The binder, a nanobody, covers helices, strands and connecting loops on an HxlR-type helix-turn-helix protein, a surface that mixes basic side chains with hydrophobic ones.

Target: MSAMPAPRIGDAYNPNCPTRHILDRIGDKWAVLVLLSLKDGPVRFNLLRRRIGAISQKMLSQTLKSLERDGLVSRAAFATVPVTVEYRLTPLAGGLIGILDQITGWAEAHVGDIMAARRAHDTGVEAIAA

Starting nanobody: QVQLVESGGGLVQPGGSLRLSCAASGSTDDLVAMGWYRQAPGKQRELVAHILTDGDTNYADSVKGRFTISRDNAKNTVYLQMNSLKPEDTAVYYCNEARLSDDDDYDDDNGLYDSWGQGTQVTVSS

Predicted starting complex, target first:
């Protein structure tokens, strides 16, 4: 056990590393919003769509499939009439939620400053007045 | 595009048995449930039985203990074994499949898309 156990294949700077797929999820706004919308328990598809807002059924379906493939979300189906389906976080996703809350919290707190900087950059009016 | 092909219907005497089968074409990746519904003349279509991909099942009260739904994963085929048939079981039986949908034209609480077969007649008559 003294050698480097498994190369740092979980290395984000290795372009073939599967870790980059996980970072892609963090960088995907729909995946982040789905994960955060599930933090308080299982949710049905249409309620997820309403909570997130402005997401198409196709995009939500594709996002949920990707998150399920990554093991971050699981689907439960019930033999009711009609069949019902709920989505929930897996235990693996539990450790990620706090991180995502902080990321979105930072974005919400600083969006005004970011937009002002963008306007200054795009118009050539540098942030002299700020 | 999923196609559902039913077979096994027919005329049978009360107390008899039939076995319906429904072969589904296409991938199983998005499949959530397969099942059987029936519609008698002048009645609404009703669930008979369905089976989830995890094997969980549900039956209409009127058929519990007489009908058994099963699925052959290798053939993507669902079966309905119908025993102790009664005249009240006379109907057109439709195979059904529920799948996850990613079509923007489809609005459903569960994000599911239902596909239906053309139906097979079951007649229970002396």
């Amino acid at each position: 056990m003294s050698a480097m156990p498994a190369p740092r294949i979980g290395d984000a700077y290795n372009p073939n590393c599967p870790t980059r797929h996980i970072l892609d999820r963090i960088g995907d706004k729909w995946a982040v919003l789905v994960l955060l919308s599930l933090k308080d328990g299982p949710v049905r598809f249409n309620l997820l769509r309403r909570r997130i807002g402005a997401i198409s059924q196709k995009m939500l379906s594709q996002t949920l499939k990707s998150l399920e493939r990554d093991g971050l979300v699981s689907r439960a189906a019930f033999a009711t009439v009609p069949v019902t389906v709920e989505y929930r976080l897996t235990p693996l996703a539990g450790g990620l939620i706090g991180i995502l809350d902080q990321i979105t919290g930072w974005a919400e707190a600083h969006v005004g400053d970011i937009m002002a900087a963008r306007r200054a950059h795009d118009t050539g009016v540098e942030a002299i007045a700020a | 595009q999923v196609q559902l092909v039913e077979s096994g219907g027919g005329l049978v005497q009360p107390g008899g048995s039939l076995r319906l089968s429904c072969a589904a074409s296409g991938s199983t990746d998005d499949l959530v449930a397969m099942g059987w519904y029936r519609q008698a003349p002048g009645k609404q279509r009703e669930l008979v039985a369905h089976i989830l991909t995890d094997g969980d099942t549900n039956y209409a009260d009127s058929v519990k203990g007489r009908f058994t739904i099963s699925r052959d994963n290798a053939k993507n085929t669902v079966y309905l074994q119908m025993n102790s048939l009664k005249p009240e079981d006379t109907a057109v039986y439709y195979c059904n499949e529920a799948r996850l949908s990613d079509d923007d034209d489809y609005d459903d609480d569960n994000g599911l898309y239902d596909s239906w077969g053309q139906g097979t007649q079951v007649t229970v008559s002396s």

All structures and binding effects here are computed, not measured. Numbering runs sequentially along each chain rather than by an antibody scheme. Changes are always to the binder, and each variant is compared with the template, the best design so far.

The first variant combines T57A, Y106K and L112F. T57 grazes target A79, Y106's backbone hydrogen-bonds to target Q57, and L112 rests on target V83 and V85. If these changes go ahead, the template is predicted to remain the better binder. F112 trades V83 for target F45, K106's backbone turns to target R50, and A57 has no steady contact. The pose shifts, breaking binder D30's salt bridge to target K65, which may explain the setback.

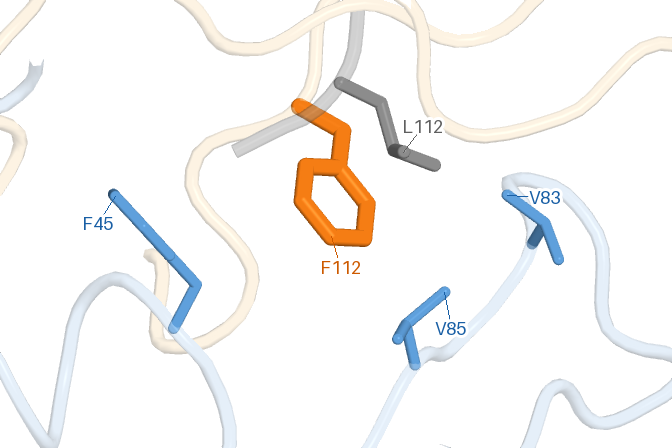
L112F beside target F45, V83 and V85, with the old side chain gray, the new orange and the target blue. Dashes in these pictures mark polar contacts in a single prediction; only those that persist from model to model count as bonds in the text.

Next come D30E, N58Q, L100S and D107G. D30 and D107 pair with target K65 and R49, N58 hydrogen-bonds to target A79's backbone, and L100 lies against target R75. All told, this variant is predicted to bind far more weakly. It has no reliable placement, so the cause is uncertain, though glycine cannot sustain a salt bridge.

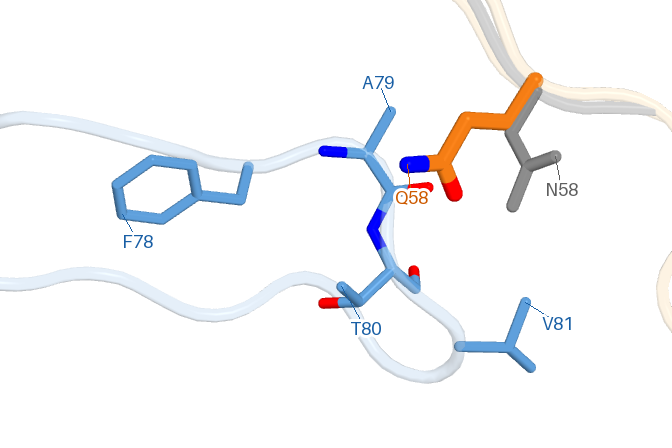
N58Q, overlaid on the template's pose, near target F78 to V81.

D109E lengthens a CDR3 residue that bonds backbone to backbone with target N46. Put simply, it makes the binder stick more tightly in the model, and it becomes the template. E109 keeps that bond and adds a salt bridge to target R50, probably because the extra methylene brings the carboxylate within reach.

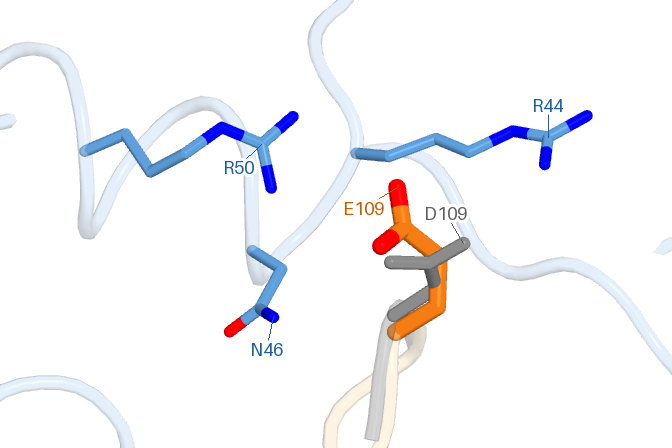
D109E with target R44, N46 and R50.

A33M, L52F and N58I follow. A33 brushes target V83, L52 nestles against target A77, F78, A79 and V83, and N58 bonds to A79. Summed up in a word, the prediction is worse, and by far. The binder finds no dependable pose, perhaps because methionine and phenylalanine crowd the space around V83.

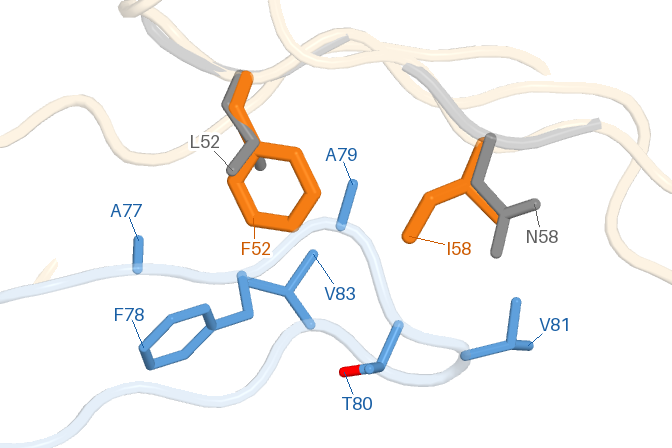
L52F and N58I, overlaid on the template's pose, near target A77 to V81 and V83.

S101D, D104N and G111K alter CDR3. S101's backbone bonds to target S61, D104 to the backbone of target Q57 and K58, and G111 skims target F45 and Q57. With these changes, the template is expected to stay far ahead. The variant's position is unresolved, but losing an acid and adding a lysine near K58 may be unfavorable.

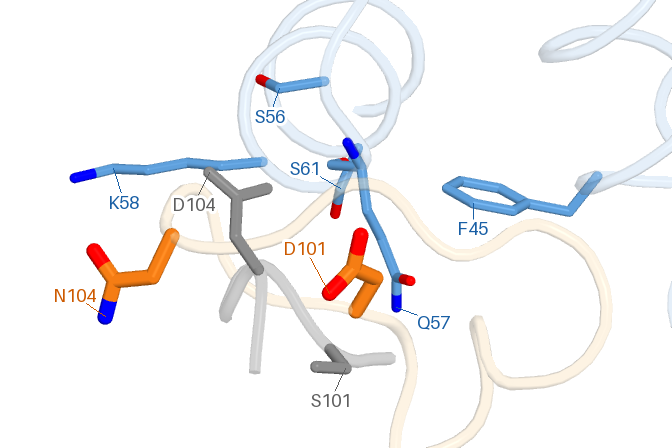
D104N and S101D, overlaid on the template's pose, near target F45, Q57, K58 and S61.

Another variant brings together L52V, N110D and G111N. L52 sits against target A77 to A79 and V83, N110 bonds to the backbone of target V83 and V85, and G111 makes only glancing contact. Overall, it is predicted to bind more strongly, and all three changes carry forward. The smaller V52 keeps leucine's partners, D110 forms a salt bridge with target R44, and N111 meets target F45 while hydrogen-bonding to Q57. Charge pairing and a fuller interface may both contribute.

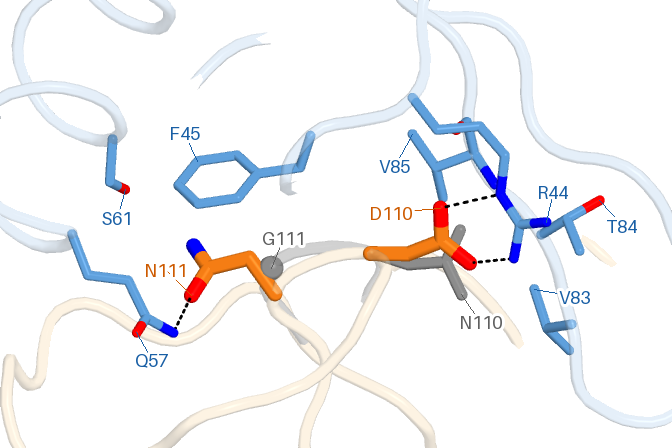
N110D and G111N among target R44, F45, Q57 and V83 to V85.

D104S, E109L and N111F replace residues that engage target Q57 and K58, N46 and R50, and F45 and Q57, respectively. Simply put, the modelled binder sticks far less tightly. The pose moves: S104 has only a backbone bond to Q57, L109's backbone bonds to target V83, and F111 merely brushes it. Losing the salt bridges to target R50 and R44 is a likely cause.

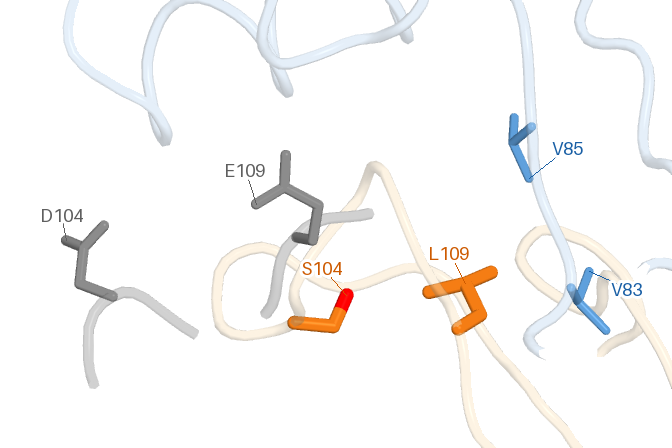
E109L and D104S, with the old binder overlaid on the new pose, and target V83 and V85.

Then come L100E, Y106D, D107P and E109D. L100 touches target R75, Y106's backbone holds target Q57, D107 now only grazes the target, and E109 pairs with target R50. The computed verdict is worse, by a wide margin. No trustworthy pose emerges. E109D undoes an earlier gain, and proline may distort the loop.

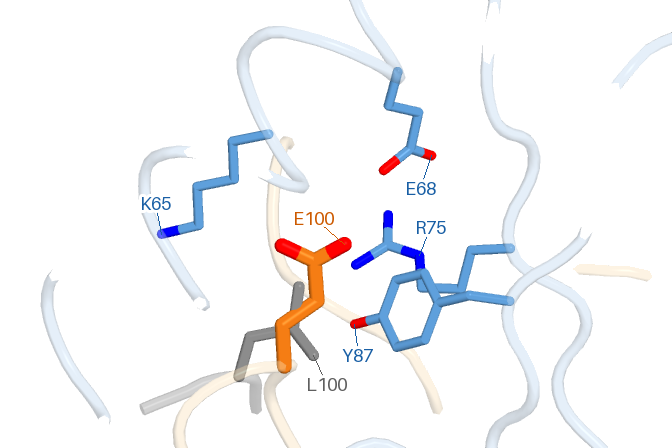
L100E, overlaid on the template's pose, near target K65, E68, R75 and Y87.

D56Y changes a CDR2 residue that touches target A79 and hydrogen-bonds to its backbone. If it goes ahead, the template is predicted to be much the better binder. This change alone leaves the placement uncertain, suggesting that a bulky ring cannot substitute for the short hydrogen-bond acceptor.

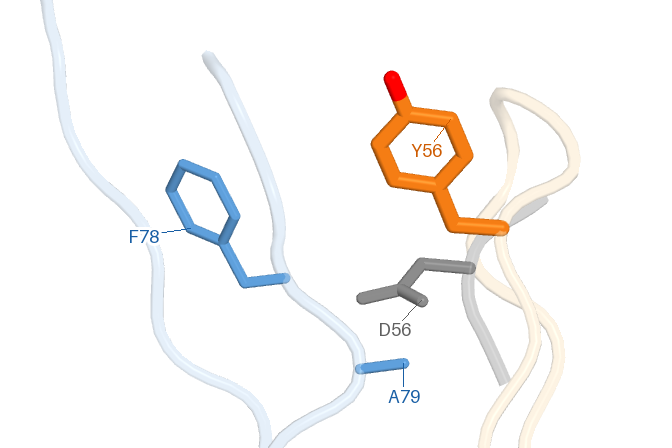
D56Y beside target F78 and A79.

D102N neutralizes a residue in faint contact with target K58, S61, Q62 and K65. All told, predicted binding is about the same, and the template stays. N102 hydrogen-bonds to K65, perhaps offsetting the lost charge attraction.

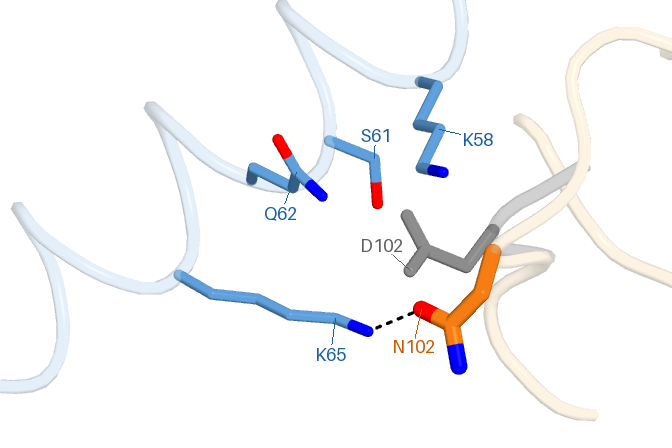
D102N among target K58, S61, Q62 and K65.

V32I, D56N, A98L and L100D arrive together. V32 skims target R75, A77, V83 and V85, D56 bonds to target A79, A98 has no steady partner, and L100 leans on R75. Put simply, the binder is expected to stick far less tightly. I32 meets R75 and V85, L98 reaches V83, and D100 forms a salt bridge with R75. However, N56 loses its bond to A79, as do S101 and D104 to target S61 and Q57, and these losses may outweigh the gains.

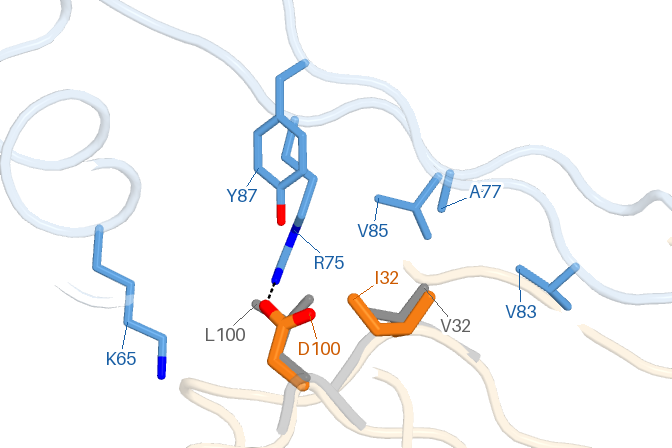
V32I and L100D near target K65, R75, A77, V83, V85 and Y87.

The next set is D30T, D104Y, Y106F and L112F. D30 pairs with target K65, D104 and Y106 bond to target Q57, and L112 covers target V83 and V85. The predicted result, in brief, is far worse. Without a credible pose, the lost acids and added bulk are both only suspects.

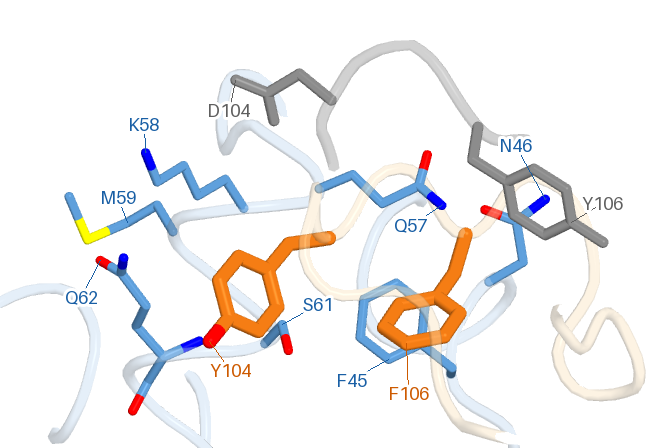
D104Y and Y106F, overlaid on the template's pose, near target F45, N46, Q57, K58 and S61.

N58F, A98L, Y106V and Y113E span CDR2 and CDR3. N58 bonds to target A79 and Y106's backbone to target Q57, while A98 and Y113 lack steady partners. If these go ahead, the template is predicted to be outperformed, so this variant replaces it. F58 lies across target A79 and V81, L98 meets target V83, V106 keeps the backbone bond, and E113 stays uninvolved. Binder D102 gains a salt bridge to target K65, while N111 loses its bond to Q57. Added hydrophobic burial plausibly helps, though no change is isolated.

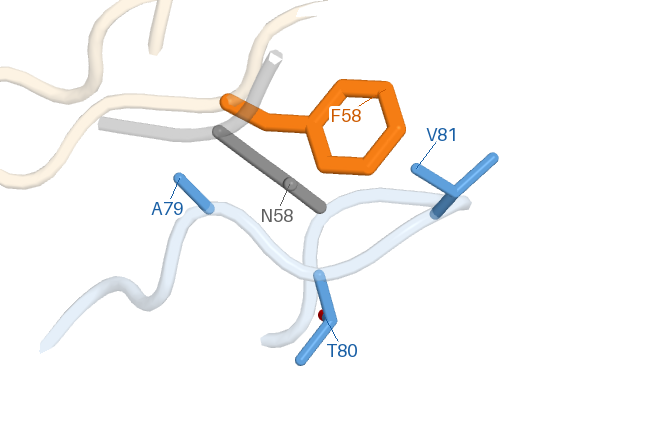
N58F beside target A79, T80 and V81.

H50S, D54W and D104Y all replace residues that bond to target backbone: H50 at A79 and T80, D54 at A77, and D104 at Q57 and K58. Altogether, the variant is predicted to bind far more weakly. It cannot be placed reliably, possibly because those short-range anchors are disrupted.

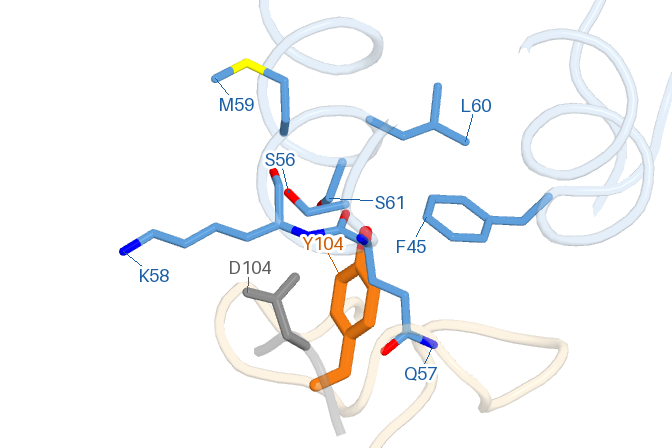
D104Y, overlaid on the template's pose, near target F45 and S56 to S61.

F58L, S101P and D110E change residues that respectively cover target A79 and V81, bond to target S61, and hold target R44, T84 and V85. In plain terms, the modelled binder sticks far less tightly. L58 keeps its partners, but P101, lacking a backbone NH, loses the S61 bond. E110 retains the R44 salt bridge yet leaves T84 and V85, and binder H50 loses its bond to A79. These losses together probably account for the drop.

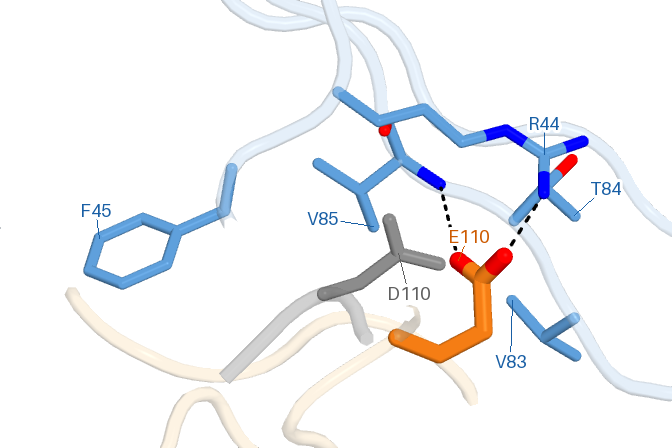
D110E near target R44, F45 and V83 to V85.

The best design carries L52V, N58F, A98L, Y106V, D109E, N110D, G111N and Y113E. It is predicted to bind far better than the start, with a confidently modelled interface.

Final nanobody: QVQLVESGGGLVQPGGSLRLSCAASGSTDDLVAMGWYRQAPGKQRELVAHIVTDGDTFYADSVKGRFTISRDNAKNTVYLQMNSLKPEDTAVYYCNELRLSDDDDVDDEDNLEDSWGQGTQVTVSS

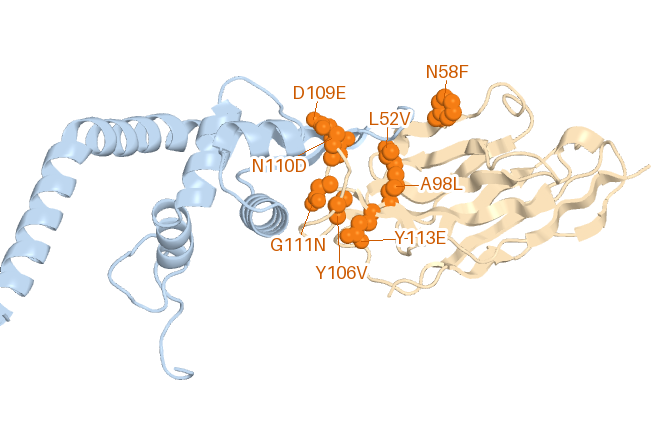
The final complex, with the target pale blue, the binder pale orange and changed side chains as orange spheres.

The predictions favor acids facing the target's basic residues: binder E109 for R50, the best-isolated gain, D110 for R44, and D30 for K65, where position 102 also tolerates asparagine. Target A77 to V85 suits fitted hydrophobic side chains, namely binder V52, F58, L98 and L112, alongside polar H50, D54 and D56 for its exposed backbone. Binder S101 and D104 anchor target S61, Q57 and K58, while N111 meets F45. Avoid tyrosine at binder position 56. On weaker evidence from combined changes, also avoid aromatics at 52, 104 and 112, proline at 101 or 107, and replacing L100 or D104.